# Nanobody mutations against the BON domain of DolP

DolP is an outer membrane lipoprotein of Escherichia coli, and the target here was its BON domain. The site covered a set of β-strands and the helix beside them. All structures and outcomes described here were computed, not measured.

Target sequence: NDTWITTKVRSQLLTSDLVKSSNVKVTTENGEVFLMGLVTEREAKAAADIASRVSGVKRVTTAFTFIK

Starting nanobody (VHH) sequence: EVQLVESGGGLVQPGGSLRLSCAASGFTISSYAMSWVRQAPGKGLEWIGRILDDGDTAYNPSLKSLVTISRDNSKNTLYLQMNSLRAEDTATYYCARHSDDDYSGRRYIYIIIYWGQGTTVTVSS

Predicted complex (target, then binder):
């Protein structure tokens, strides 16, 4: 269920100390999660890893603009 | 060298339609997943949709009824058809190529690292 996946990913990003969740937009379609925003490279890796571990996620695609 | 050049933007009336093009060079467009992404003035990036190498498409649910992604492999060109345009669709539109397998053995995590310069769509009467 894509809505559940989006909610779970957003929830896990919100509770993480590794990435500021307000800088990450999450969209899910057919188990594919898309992450976008302005983040550091470290935050991008953390966000992708967090999203990839959510049950039902088949693919994570990130489209970040990196900040220092 | 990978290059992506978007075109077809411009001024369009509310309710109108527009087809954007993305000419690819340096790679074969049918060998990679490709996306369209947009950025409205003062806003963050918004994913529109993607097409996989086998032609399968998926779209941002909030835009799904308004957009269609297609490609012409003989012209190495990606297209975005947009219908029923509204003022909130005013944005710069970018095409982007997904990575394939260069993310350190994580086959299901893809990074978009090739972007076009964008084409601007203004929806206004």
């Amino acid at each position: 269920n894509d809505t559940w996946i989006t909610t779970k990913v957003r929830s896990q990003l919100l509770t993480s100390d590794l990435v500021k969740s307000s800088n990450v937009k999450v969209t899910t379609e057919n188990g594919e999660v898309f992450l976008m925003g302005l983040v550091t490279e470290r935050e991008a890796k953390a966000a992708a890893d967090i999203a990839s571990r959510v049950s039902g996620v088949k693919r994570v695609t990130t489209a970040f603009t990196f900040i220092k | 060298e990978v290059q992506l050049v978007e075109s077809g933007g411009g001024l369009v009336q509310p309710g109108g339609s527009l087809r954007l093009s993305c000419a690819a060079s340096g790679f074969t467009i049918s060998s990679y997943a490709m996306s369209w992404v947009r950025q409205a003035p003062g806003k963050g990036l918004e994913w529109i949709g993607r097409i996989l190498d086998d032609g399968d498409t998926a779209y941002n649910p909030s835009l799904k009824s308004l957009v269609t992604i297609s490609r012409d492999n003989s012209k190495n060109t990606l297209y975005l058809q947009m219908n029923s345009l509204r003022a909130e669709d005013t944005a710069t539109y970018y095409c982007a190529r997904h990575s394939d397998d260069d993310y350190s053995g994580r086959r299901y995590i893809y990074i978009i690292i090739y972007w076009g310069q964008g084409t601007t769509v203004t929806v206004s009467s």

Residues are numbered sequentially along each chain, without an antibody numbering scheme, and all mutations were in the binder. In the starting model, binder CDR3 residues Y108, Y110 and I112 paired backbone to backbone with the target strand carrying V60 and T62. Framework residue W47 lay across target T27, E29, F34 and M36.

## CDR2 and the CDR3 strand

Round 1 tested A58N in CDR2, where the alanine had only grazed target E29. Relative to the starting design, A58N was likely detrimental to binding, and it was dropped. The complex could not be modelled reliably, so there were no new contacts to explain the loss, though room for a larger side chain may have been limited.

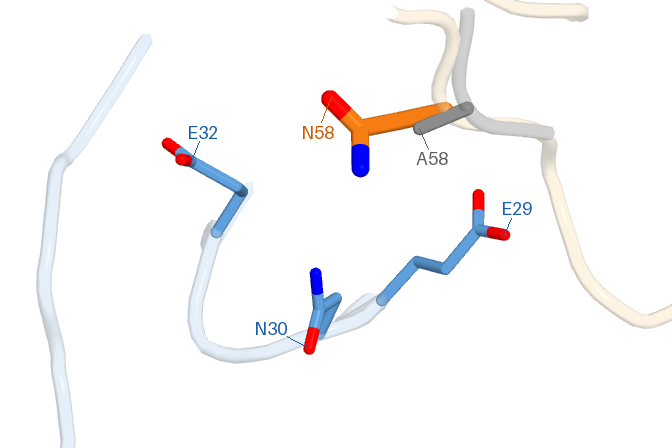
A58N, with the old side chain in gray, the new one in orange, and target E29, N30 and E32 in blue. These views use one predicted model apiece and draw its polar contacts as dashes; the discussion ignores those that don't recur across predictions.

Round 2 made D102Y+Y108P in CDR3. D102 had no lasting contact with the target, while Y108 rested against target R59 and shared a backbone hydrogen bond with V60. With these mutations, the predicted interaction was reinforced, and the variant became the best design so far. P108 kept the backbone bond, and Y102 found no regular partner. Binder R106 now lay against target R53, and binder R107 against target V57 and K58. Proline restricts the backbone and may have helped position the loop, but this round could not separate the two mutations.

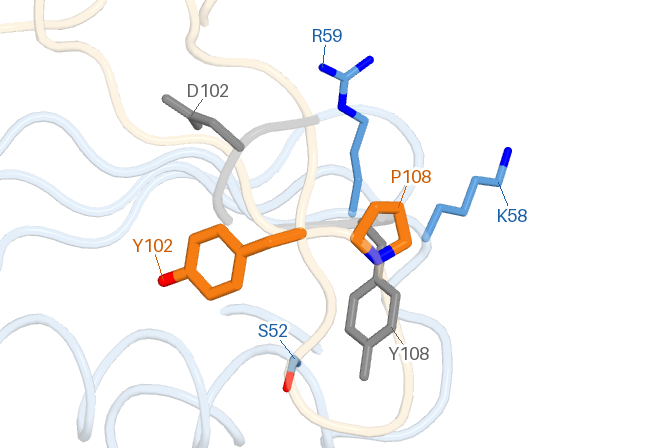
D102Y+Y108P, shown with target S52, K58 and R59.

Round 3 tried A58F+P108Y. A58 sat at the fringe of target E29 and E32, and P108 made the backbone bond to target V60. The variant was predicted to leave the binder far less able to bind, and it was discarded. No dependable binding arrangement emerged, so contacts could not show which mutation was responsible.

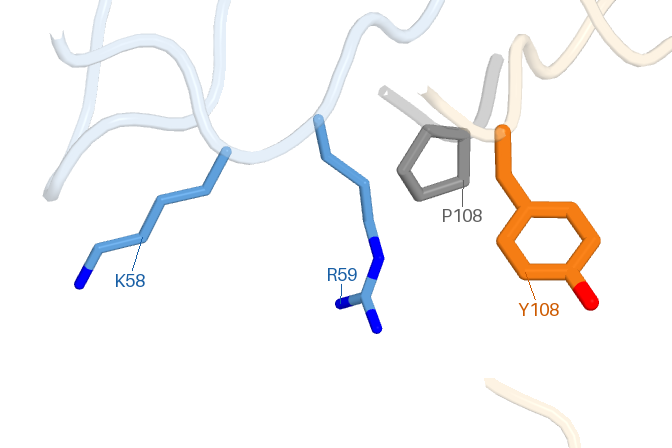
P108Y, shown with target K58 and R59.

Round 4 made P108Y alone, again replacing the proline bonded to target V60. There was reason to expect slightly weaker binding, so proline stayed. The tyrosine leaned on target A48 and V60, and salt bridges formed from binder E46 and R106 to target K25 and D49, respectively. However, binder R107 lost its hold on target V57, and binder I109 left target A48. Proline may therefore have seated the loop a little better. The mildness of this loss also pointed to A58F as the main cost in round 3.

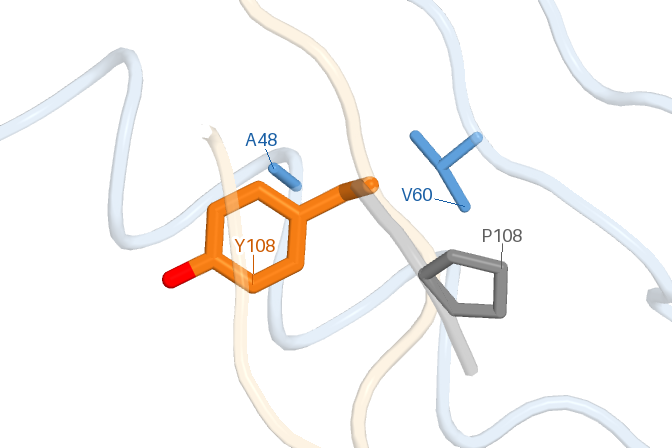
P108Y with target A48 and V60, the old binder laid onto the new pose.

## CDR2 and the loop beside the target helix

Round 5 combined L52D+R106W. L52 in CDR2 brushed target R59, and R106 lay against target R53. According to the model, the pair likely diminished binding, and neither mutation was kept. D52 formed a salt bridge with target R59, but W106 found no stable contact, and binder R107 no longer nestled against target V57. The new charge pair apparently did not make up for the looser fit near the helix.

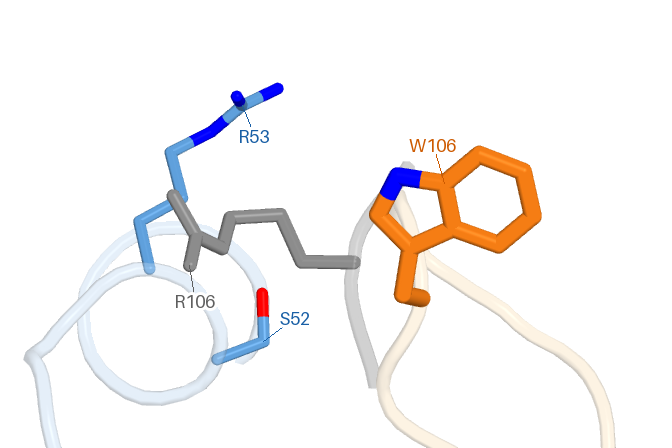
R106W, shown with target S52 and R53.

Round 6 tested R50W+R107Q. R50 in CDR2 formed a salt bridge with target E32 and rested on F34. R107 lay along target V57 and K58 and hydrogen bonded to the V57 backbone. Compared with the best design so far, the pair was expected to be detrimental to binding and was set aside. The binder could not be placed with confidence. Losing either arginine's contacts could have accounted for this, as neither mutation was tried alone.

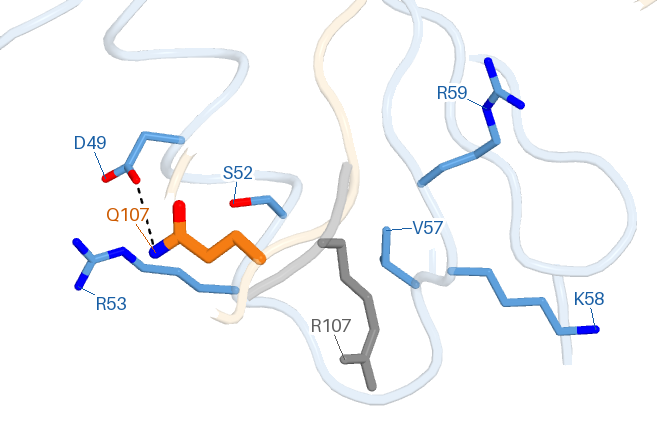
R107Q, shown with target D49, S52, R53, V57, K58 and R59.

Round 7 made R106G, removing the side chain that lay against target R53. Due to R106G, the modelled interaction was reinforced, and the mutation was carried forward. The glycine only skimmed target S52 and R53. Its neighbor R107 gave up its packing against target V57 but gained hydrogen bonds to the backbones of target S52 and K58. Glycine's flexibility may have let the loop turn closer to the target, and removing a positive charge beside target R53 may also have helped.

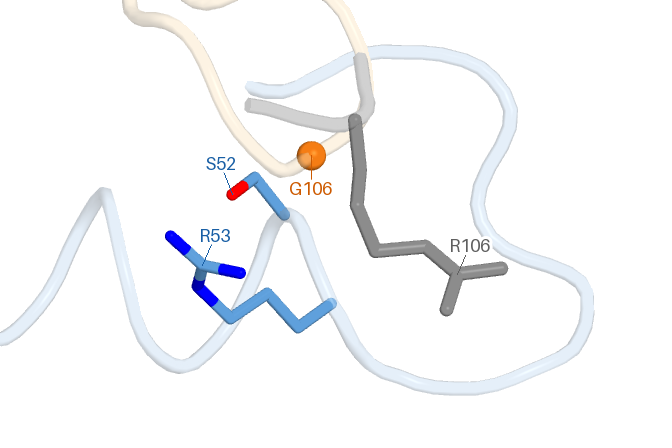
R106G, shown with target S52 and R53.

## The end of the CDR3 strand and the edge of CDR2

Round 8 tried G106R+I112D. G106 lightly touched target S52 and R53, while I112 sat against target T61 and A63 and paired with the backbone of T62. This variant was predicted to leave the binder much less able to bind, and it was dropped. It gave no reliable model of the complex. Because arginine at 106 had been compatible with a defined complex earlier, I112D was the likelier cause. Aspartate there would have to shed water with no positive partner among those target residues.

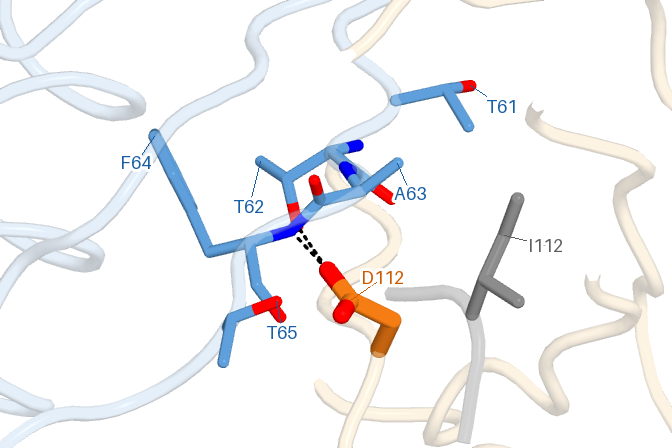
I112D, shown with target T61, T62, A63, F64 and T65.

Round 9 tested A58R, at the alanine just within reach of target E29. There was reason to expect that it made binding far weaker, and alanine was retained. The model settled on no trustworthy placement. Arginine could in principle pair with the nearby glutamate, but as with asparagine and phenylalanine, its size may have been hard to accommodate.

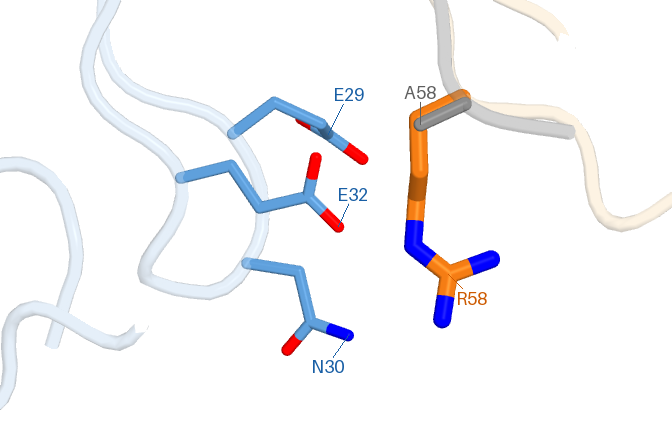
A58R, shown with target E29, N30 and E32.

## The early part of CDR3 and CDR1

Round 10 made D101S, at a CDR3 residue with no persistent target contact. From what the model said, D101S likely enhanced binding greatly, and this became the best design so far. S101 did not engage the target either, but binder S104 now rested against target D49. Removing a negative charge may have eased the loop's approach to that acidic residue or changed its preferred shape. The contacts alone did not explain so large a gain.

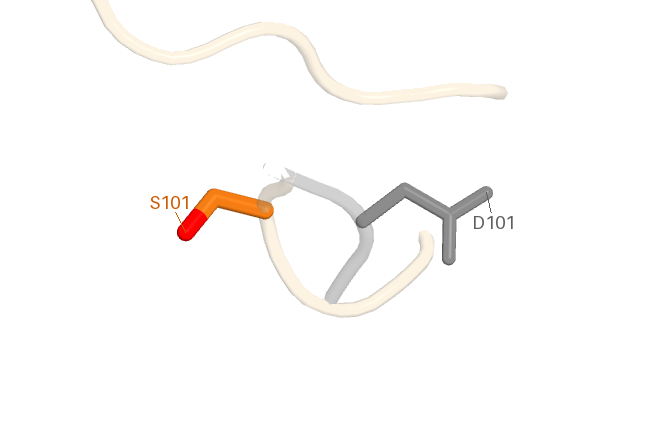
D101S, with no target residue close enough to be drawn.

Round 11 tested A33D in CDR1, where the alanine made glancing contact with target R59. Relative to the best design so far, A33D was predicted to be about neutral for binding, and it was not adopted. D33 formed a salt bridge with target R59. Meanwhile, binder V37 lost contact with target M36, and binder R107 lost its hydrogen bond to target V57. These losses, or the cost of stripping water from the charges, may have cancelled the gain.

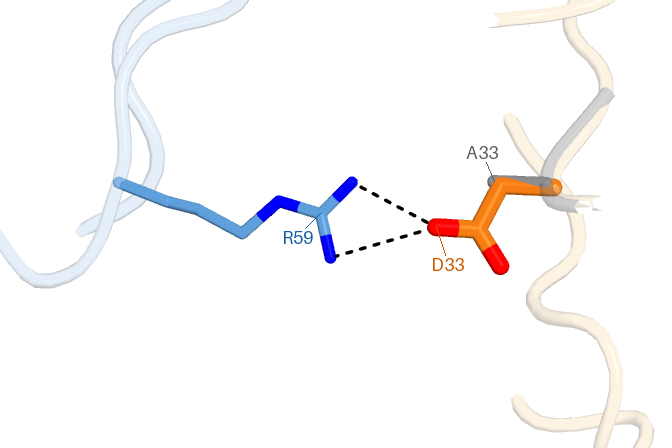
A33D, shown with target R59.

## The CDR3 strand and the patch around target E29

Round 12 combined Y102L+I112A. Y102 now grazed target A48, and I112 still lay on target T61 and A63 with its backbone bonded to T62. Due to these mutations, the predicted interaction was undermined, and both were rejected. L102 had no consistent partner. A112 kept the backbone bond and the contact with target A63 but no longer reached T61. Binder P61 met target E29, while binder V37 and S104 lost their packing against target M36 and D49. Reduced nonpolar contact at 112 was a plausible cause, consistent with round 8, although Y102L may have contributed.

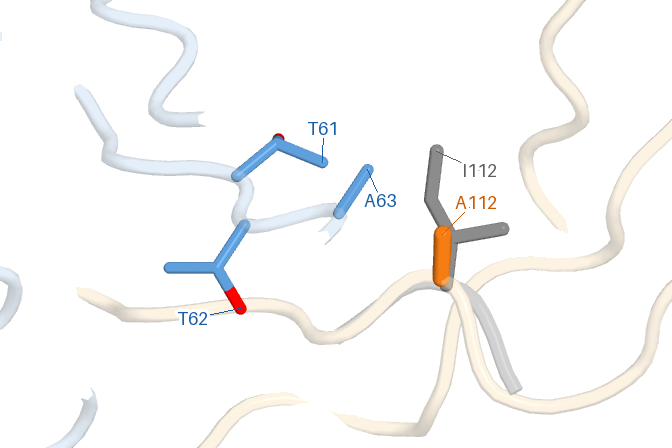
I112A, shown with target T61, T62 and A63.

Round 13 repeated P108Y, now with G106 and S101 in place. The proline's contact was still its backbone bond to target V60. The variant was predicted to leave the binder far less able to bind, so P108 was kept. Tyrosine preserved that bond, but the surrounding contacts shifted. Binder S104 traded its packing against target D49 and its backbone bond to R53 for a bond to S52. Binder R107 settled against target S52 and V57, and binder W47 lost target E29. The larger penalty than in round 4 suggested that the remodelled loop depended more on proline to hold its shape.

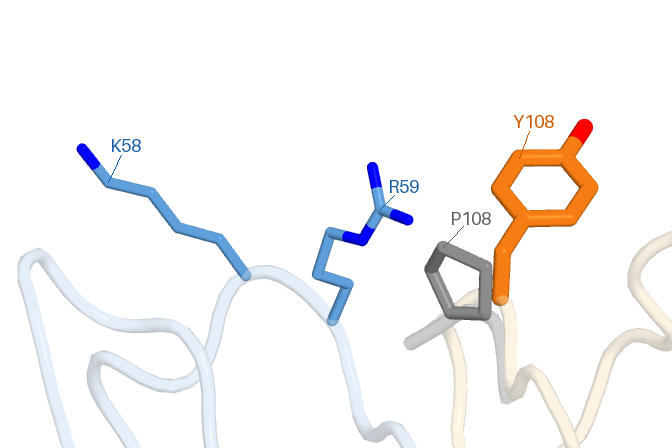
P108Y, shown with target K58 and R59.

Round 14 revisited A58R with S101 present, the alanine again only brushing target E29. There was reason to expect weaker binding, and the mutation was not kept. This time a complex could be modelled, in which R58 lay against target E29 without forming a salt bridge. Binder P61, H98 and R107 gained contacts with target E29, R59 and V57, respectively. However, binder K64 lost its salt bridge to target E29, and binder V37 and S104 lost their packing against target M36 and D49. The bulkier residue seemed to have disturbed an existing fit.

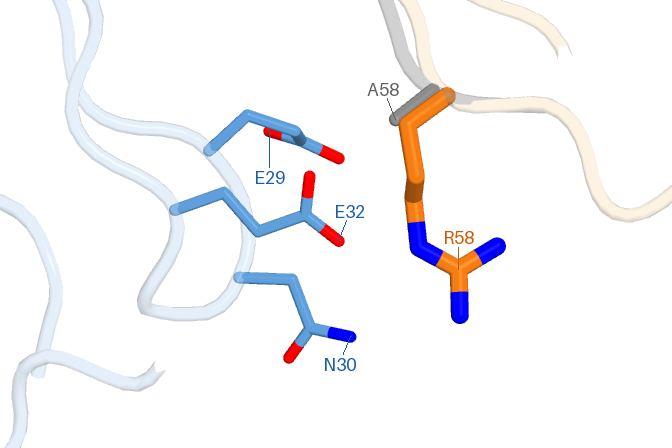
A58R, shown with target E29, N30 and E32.

## The whole interface

The best design overall came from round 10 and carried D101S+D102Y+R106G+Y108P. It was predicted to bind far better than the starting nanobody, with a confidently modelled interface.

Final sequence: EVQLVESGGGLVQPGGSLRLSCAASGFTISSYAMSWVRQAPGKGLEWIGRILDDGDTAYNPSLKSLVTISRDNSKNTLYLQMNSLRAEDTATYYCARHSDSYYSGGRPIYIIIYWGQGTTVTVSS

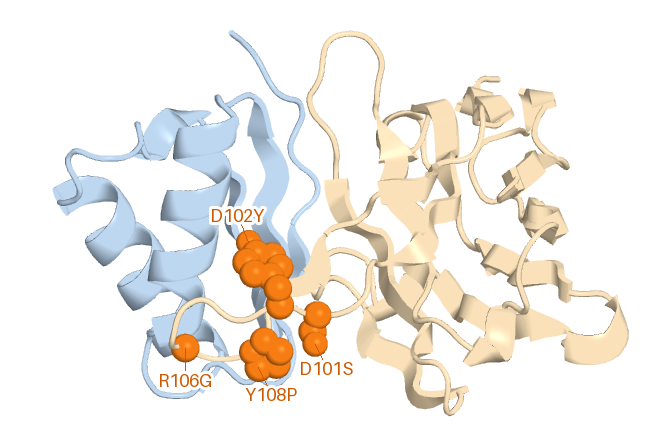
The final complex, with the target in pale blue, the binder in pale orange, and the side chains that differ from the start as orange spheres.

The predictions favored a binder whose CDR3 paired with the target strand at V60 and T62. Proline suited binder position 108, and I109 covered target A48 and S52. Y110 lay over target R59 and T61, while I112 and W115 supplied large nonpolar side chains around target A63. Earlier in the loop, serine was favored over aspartate at 101 and glycine over arginine at 106, apparently helping S104 and R107 engage the target helix and the adjoining loop. Y102 was retained, but its own contribution remained unclear.

Across the target's strands, binder W47 and V37 covered target M36, with W47 also reaching F34. Binder R50 and K64 supplied positive charges for target E32 and E29. Like I109, Y110 and W115, these residues were never mutated singly, so their roles were inferred from modelled contacts.

The predictions argued against enlarging binder A58, returning P108 to tyrosine and, less directly, making I112 small or acidic. Adding a salt bridge to target R59 brought no predicted gain in either variant that formed one. Overall, they favored keeping the strand pairing and nonpolar contacts intact while shaping the loop beside the helix with small, uncharged residues.